User: The target is tRNA threonylcarbamoyladenosine biosynthesis protein TsaE from Lewinellaceae.

Target sequence: MEETRIANQLWVRHEDRIFVVQRLLFVSYPFILPEHSFTLTELPTVVEQLRHDFPTTRIFTLTGDLGAGKTTLVSEFCRQIGIEDEPSSPTFSIVNEYAGMELVVYHVDCYRLENIEEALNIGFEDYLERGDYCFIEWPAVIEPLLPSGVVHIHLSHPAKETGEDRRILRVTTPAT

Starting minibinder: MKKKRSRRSRERIERFRRRRLLERQLRFLIQEIIFILIDLAENPDDEDAEEAIKRIERYLKMIKKILKEMNQ

Backbone model:
């Protein structure tokens, strides 16, 4: 435990030096941020940690292949904040709204959007402004519309063939 | 009391903001490509590899458009 903390401190100091170099080579590329390996049964703990680490963040984006757990992560997050609706994939609807007693959550899938104009046509900016939380799957096309303070989540499932049901979560924030 | 800025001054501010947004989108796309490549390196025989390559191709097309706009 103590040695792990010391290693993390050295890594952070190394990251400070790497951040200066990254302004020349890899500005805002968080290759050094910790990965979180987990099974889906551990997902509640992962989401608790996300909420603890980003307590004021309202907008989360998600990338990752089918079956990596994007909608499952949104569902667990919604459960922890008191949403009673059961989230489902917004692939066909593009936008789902989930309501709790005092909360509204928007869950958006931008995979099929061709450009920013299509996002504006469905009122995407309203969802960013009005929701207590907004979860955006596949944000690449609409990334320029996002405000500061967004958290990007990448989920992967690299060990499918070993029969191990583990996922890897990578979390990044945009440079300001 | 609001003062009107000149048309030229407003246009420069808008171009600066547009360039910063393009740079941010570029960084996001590169980051996502890197994550896809890391996943492919760890599991190159995955049945999802072809879809991952198609996504990289789509992101590269977006990057080309961004770079073209930034060079104008």

All structures and outcomes here are computed predictions, untested by experiment.

The first design is Gln25Glu+Ile34Leu+Ile38Met. Binder Gln25 hydrogen-bonds to target Ala140 and Glu143, Ile34 rests on target Phe31, and Ile38 grazes target Arg170. Does this make a weaker binder?

Reply: Yes, it is predicted to be far weaker, with no reliable placement on the target. Glu25 may repel target Glu143, but the three swaps cannot be separated.

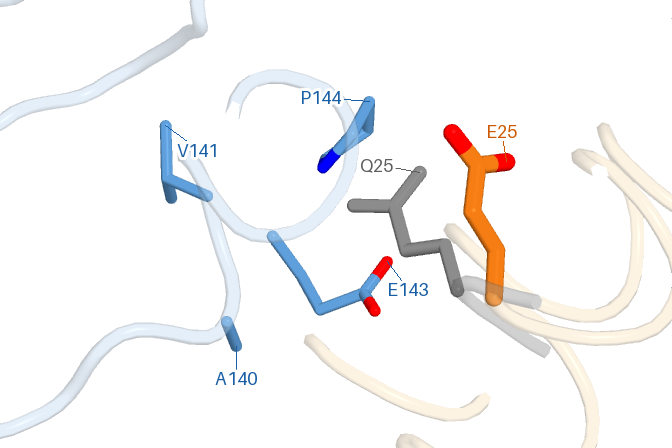
Gln25Glu, with the old side chain gray, the new one orange, and target Ala140, Glu143 and Pro144 blue. In every panel, a dashed line is a polar contact in that particular model; the text follows the consensus of the predictions, so the two can differ.

User: Binder Phe35 lies against target His154, Arg170 and Thr172. Asp46 pairs with target Lys160, and Arg55 with target Asp65 while touching Trp138. Phe35Met+Asp46Trp+Arg55Phe: good idea or bad?

Reply: Bad idea; predicted binding drops. Met35 keeps only target His154, Trp46 touches target Asp65, and Phe55 meets target Tyr111 and Trp138. The new packing probably cannot replace two salt bridges and the broad ring at position 35.

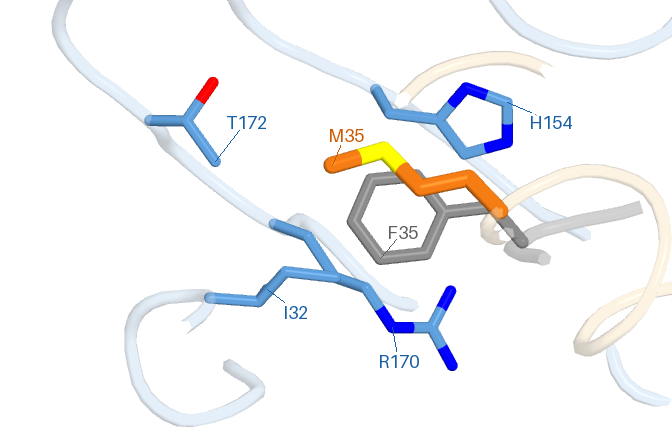
Phe35Met beside target His154, Arg170 and Thr172.

User: Binder Gln31 hydrogen-bonds to target Thr172, while Glu51 has no lasting contact. Does Gln31Thr+Glu51His disrupt association?

Reply: No, modelled association improves, and this becomes the running best. The binder shifts, with Thr31 just brushing target Tyr29 and Thr172, and His51 brushing target Asp65. Binder Asp48 no longer sits near Asp65. Less repulsion around that target acid may outweigh the loss of several hydrogen bonds, though neither swap can take the credit alone.

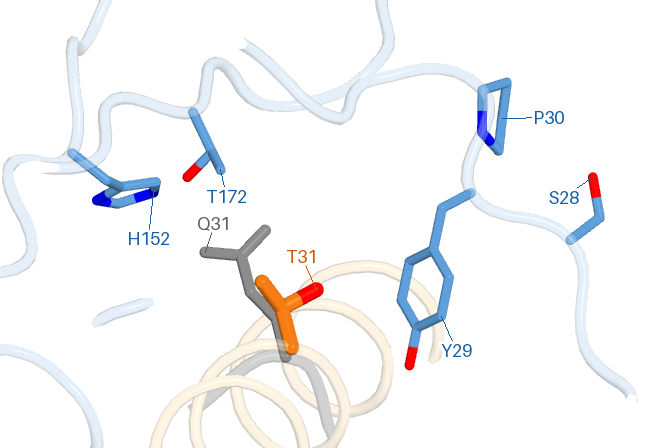
Gln31Thr near target Tyr29, His152 and Thr172.

User: Building on that, binder Ser6 has no regular target partner, and Arg55 still meets target Asp65 and Trp138. Is Ser6Asn+Arg55Ala a help, a hindrance or neither?

Reply: A large predicted hindrance. Asn6 stays uninvolved, Ala55 scarcely reaches target Trp138, and the binder moves, losing the hydrogen bonds of its Gln25. The likely cause is that alanine offers neither arginine's charge nor its long packing surface.

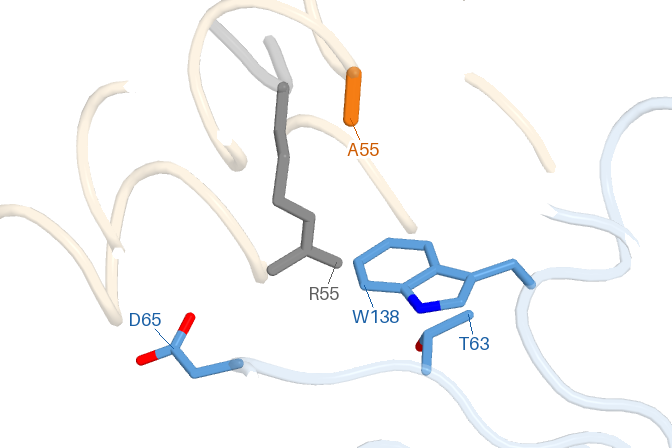
Arg55Ala beside target Asp65 and Trp138.

User: Binder Gln25 bonds to target Ala140 and Glu143, while Glu32 touches target Thr63 and bonds to His154. Is Gln25Trp+Glu32Asp likely to strengthen binding?

Reply: No, it is predicted to be about neutral, so the running best stands. Trp25 keeps a bond to the target's Ala140 backbone and covers Glu143 and Pro144. The shorter Asp32 gives up target His154 but bonds to Thr63. Gains and losses may cancel.

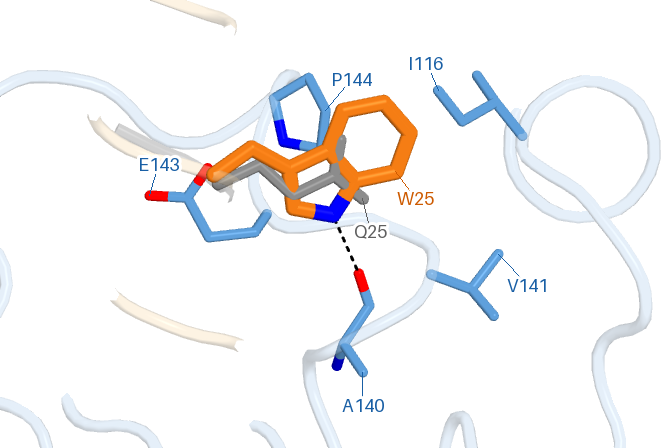
Gln25Trp beside target Ala140, Glu143 and Pro144.

User: Binder Arg27 and Glu42 lack stable contacts, and Met62 sits on target Ala140 and Val141. Does Arg27Asn+Glu42Arg+Met62Phe weaken the binder?

Reply: No, it is predicted to bind more strongly and becomes the running best. Asn27 skims target Tyr29, Arg42 forms a salt bridge with target Glu35 despite nearby Arg170, and Phe62 covers the same residues as methionine. The new charge pair and a rigid ring on that nonpolar patch may both contribute.

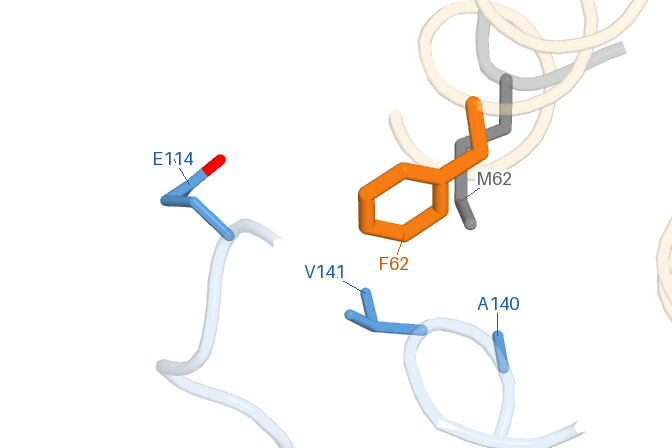
Met62Phe beside target Glu114, Ala140 and Val141.

User: In this running best, binder Lys2 makes no steady contact and Ile38 leans on target Phe31. Lys2Arg+Ile38Glu: good idea or bad?

Reply: Neither, really. Computed binding holds steady, and the swaps are not kept. Arg2 finds no partner, while Glu38 trades the Phe31 packing for a salt bridge with target Arg170. Repulsion from target Glu35 may help offset that gain.

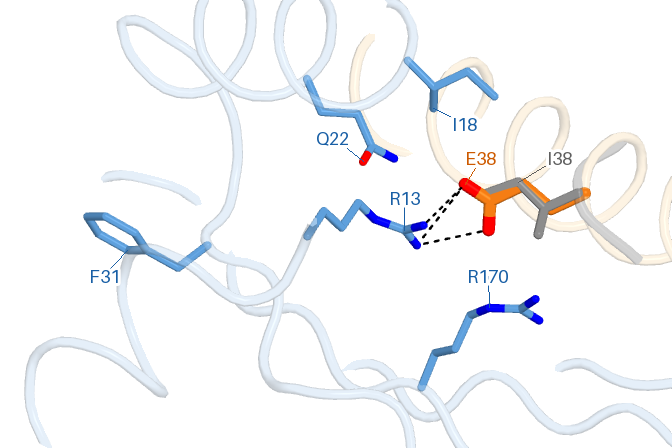
Ile38Glu near target Phe31 and Arg170.

User: Binder Phe28 nestles among target Pro139, Ala140, Glu143, His152 and His154. Lys2 is free, and Arg55 pairs with target Asp65. Does Lys2Arg+Phe28Trp+Arg55Asn disrupt association?

Reply: Yes, predicted association suffers. Trp28 reaches target Thr63 and hydrogen-bonds to His152, but leaves Glu143 and His154. Asn55 touches target Trp138 without forming the salt bridge. Either the larger ring or the missing charge could be responsible.

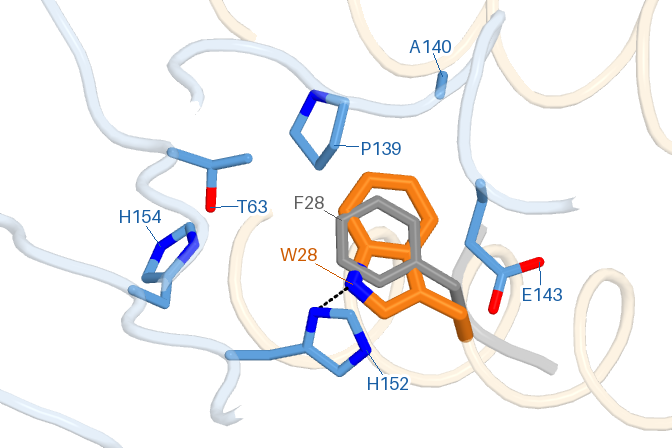
Phe28Trp among target Pro139, Glu143, His152 and His154.

User: What is your verdict on Lys2Arg+Arg5Leu+Phe28Trp? Binder Lys2 and Arg5 have no steady partners, while Phe28 occupies that site by target Pro139 and His152.

Reply: A major hindrance in the prediction. Arg2 and Leu5 stay off the interface, and Trp28 again bonds to target His152 while losing Glu143 and His154. With binder Arg55 intact, suspicion falls on tryptophan fitting the site poorly.

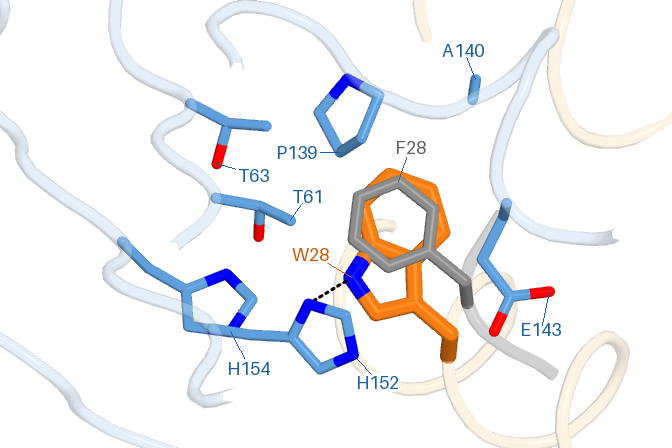
Phe28Trp near target Thr63, Pro139 and His152.

User: Binder Gln25 bonds to target Ala140 and touches Pro144, and Phe35 spans target His154, Arg170 and Thr172. Is Gln25Ile+Phe35Asn likely to strengthen binding?

Reply: No, binding is expected to weaken sharply. Ile25 keeps target Pro144, but its side chain cannot hydrogen-bond. Asn35 touches target His154 and bonds to Arg170, yet loses Thr172, and the binder shifts. Removing a polar anchor and a broad aromatic surface together probably loosens the first helix's hold.

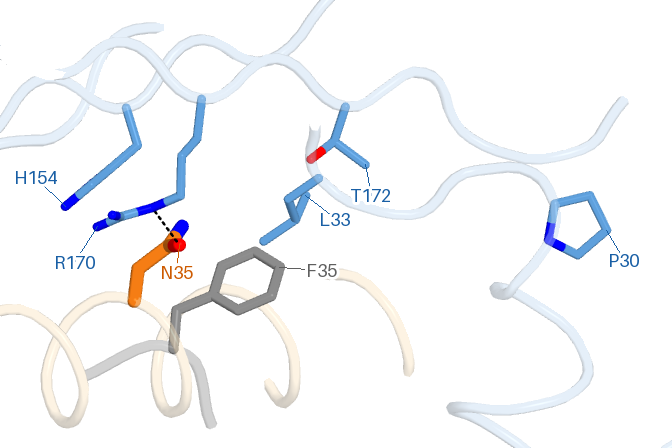
Phe35Asn beside target His154, Arg170 and Thr172.

User: Does Lys2Arg+Phe28Trp+Ile38Glu make a weaker binder? Binder Lys2 is unengaged, Phe28 touches both target His152 and His154, and Ile38 meets target Phe31.

Reply: Yes, much weaker as modelled. Trp28 bonds to target His152 but loses His154, and Glu38 pairs with target Arg170. The binder moves, breaking its Gln25 bond to target Ala140. Since Lys2Arg+Ile38Glu alone is about neutral, Phe28Trp accounts for the drop here, plausibly because its bulk displaces the helix.

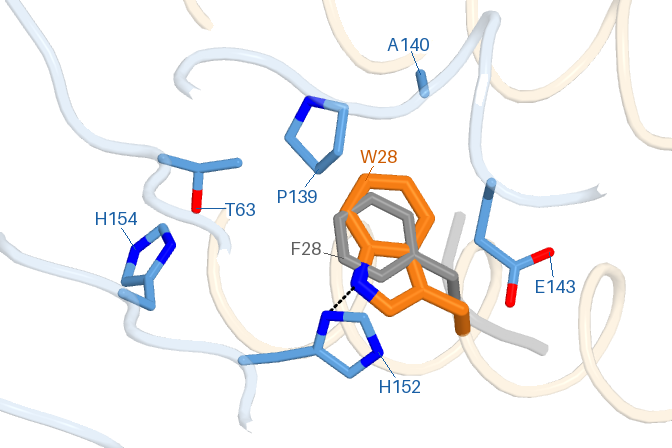
Phe28Trp among target Ala140, Glu143, His152 and His154.

User: Binder Phe35 covers target His154, Arg170 and Thr172, Asp46 bonds to the target's Ala159 backbone, and Arg55 pairs with target Asp65. Phe35Glu+Asp46Ser+Arg55Asp: good idea or bad?

Reply: Bad idea; predicted binding falls steeply. No dependable arrangement emerges, so new contacts cannot be read. Losing the ring and putting an acid opposite target Asp65 are both plausible causes.

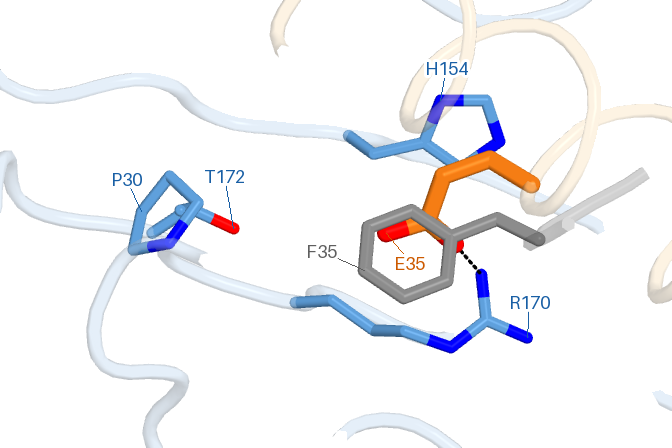
Phe35Glu near target His154, Arg170 and Thr172.

User: Binder Ile38 rests on target Phe31, and Arg55 engages target Asp65 and Trp138. Does Ile38Glu+Arg55Asn disrupt association?

Reply: Yes, computed association weakens. In a shifted pose, Glu38 pairs with target Arg17 and Arg170, though close to Glu35, and Asn55 retains only target Trp138. Given that Ile38Glu is tolerated alongside Lys2Arg, the lost bridge to target Asp65 is the likelier cause.

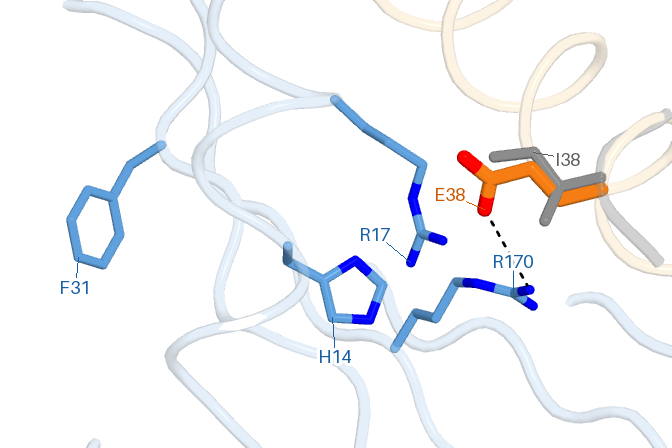
Ile38Glu near target Arg17, Phe31 and Arg170.

User: Binder Phe28 reaches target Glu143 and His154, among others, and Arg55 reaches target Asp65. Is Phe28Trp+Arg55Asn a help, a hindrance or neither?

Reply: A severe predicted hindrance. Those contacts vanish and the binder shifts, though Trp28 bonds to target His152 and Asn55 touches target Trp138. Two anchors are probably compromised at once. The contacts do not explain why the version that also carries Lys2Arg suffers less.

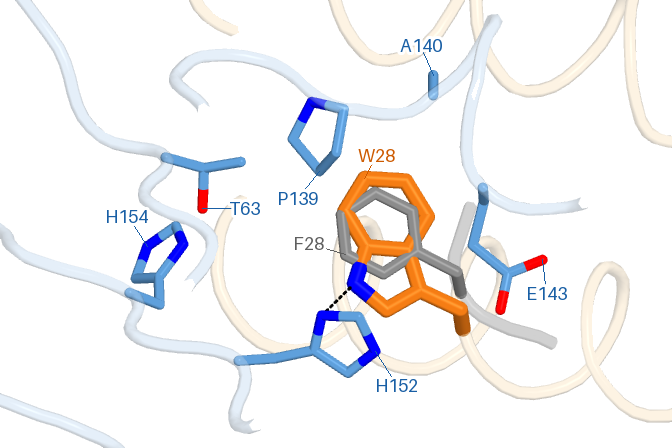
Phe28Trp beside target Thr63, Glu143, His152 and His154.

User: Binder Lys54 has no persistent contact, while its neighbour Arg55 holds target Asp65 and Trp138. Is Lys54Asp+Arg55Asn likely to strengthen binding?

Reply: No, the prediction is weaker binding. Asp54 stays unengaged, and Asn55 hydrogen-bonds to target Asp65 while keeping Trp138. A neutral hydrogen bond seems a poor substitute for the salt bridge, especially with binder Asp48 again close to that target acid.

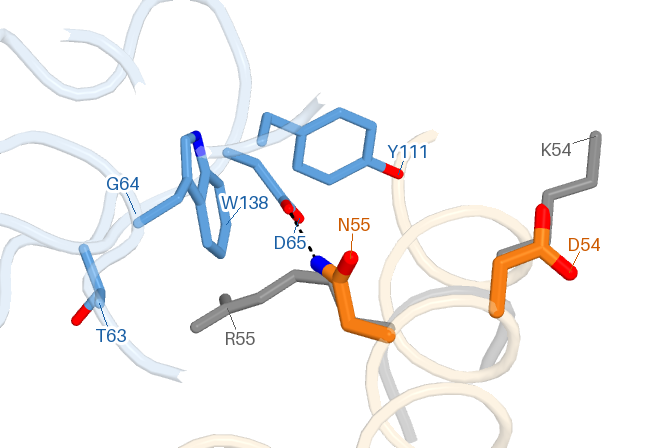
Lys54Asp+Arg55Asn near target Asp65, Tyr111 and Trp138.

User: Binder Phe28 fills its site by target Pro139 and His154, Ile38 touches target Phe31, and Arg58 bonds to the backbone of target Tyr111 and Leu113. Does Phe28Tyr+Ile38Glu+Arg58Lys weaken the binder?

Reply: Yes, it is modelled as weaker, with a shifted pose. Tyr28 loses target Pro139 and His154, Glu38 pairs with target Arg17 and Arg170, and Lys58 only grazes arginine's former partners. The added hydroxyl may fit poorly, and lysine lacks arginine's forked hydrogen-bonding tip, so either could matter.

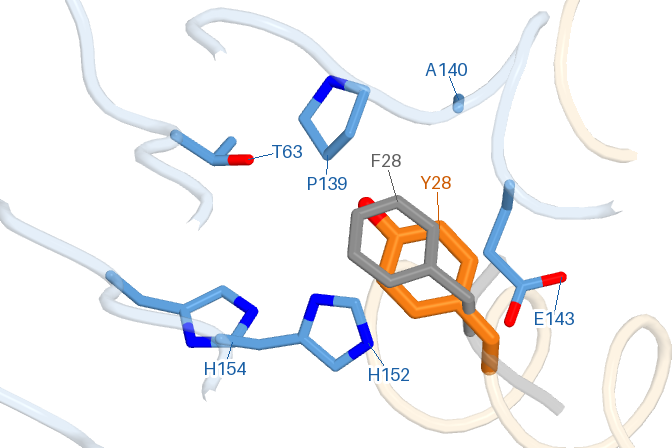
Phe28Tyr among target Pro139, Ala140, His152 and His154.

User: Which design is best overall?

Reply: The one carrying Gln31Thr+Glu51His and Arg27Asn+Glu42Arg+Met62Phe. It is predicted to bind far better than the start, with a confidently modelled interface.

Final sequence: MKKKRSRRSRERIERFRRRRLLERQLNFLITEIIFILIDLARNPDDEDAEHAIKRIERYLKFIKKILKEMNQ

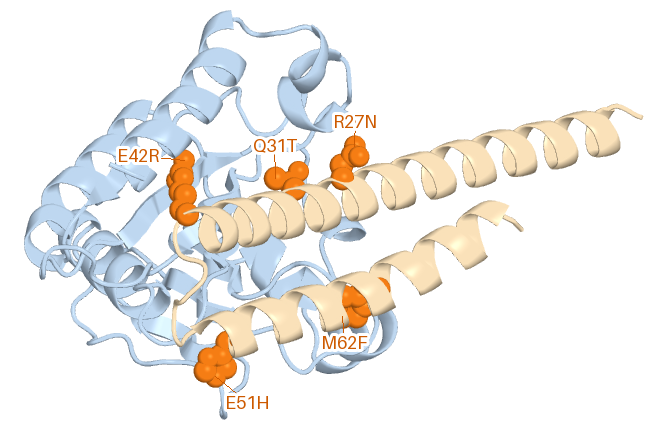
The final complex, with the target pale blue, the binder pale orange, and side chains that differ from the start as orange spheres.

User: What does this target want from a binder?

Reply: On the binder's first helix, the predictions favor Phe28 against target Pro139, His152 and His154, and Phe35 across target His154, Arg170 and Thr172. Polar side chains surround these rings: binder Arg24 pairs with target Glu143, Glu32 bonds to target Thr63 and His154, and Asp39 pairs with target Arg170. Position 25 appears to suit a hydrogen-bond donor for the target's Ala140 backbone, whether glutamine or tryptophan.

On the second helix, they favor Arg55 for target Asp65 and Trp138, Arg58 for the target's Tyr111 and Leu113 backbone, and a nonpolar side chain at 62 over target Ala140 and Val141. Less negative charge near target Asp65 and an Arg42 facing target Glu35 both accompany predicted gains, although neither is tested in isolation.

The predictions argue against enlarging binder Phe28, giving up the ring at 35 or removing the positive charge at 55. Every design with one of those swaps fares worse, even when the replacement makes a new hydrogen bond.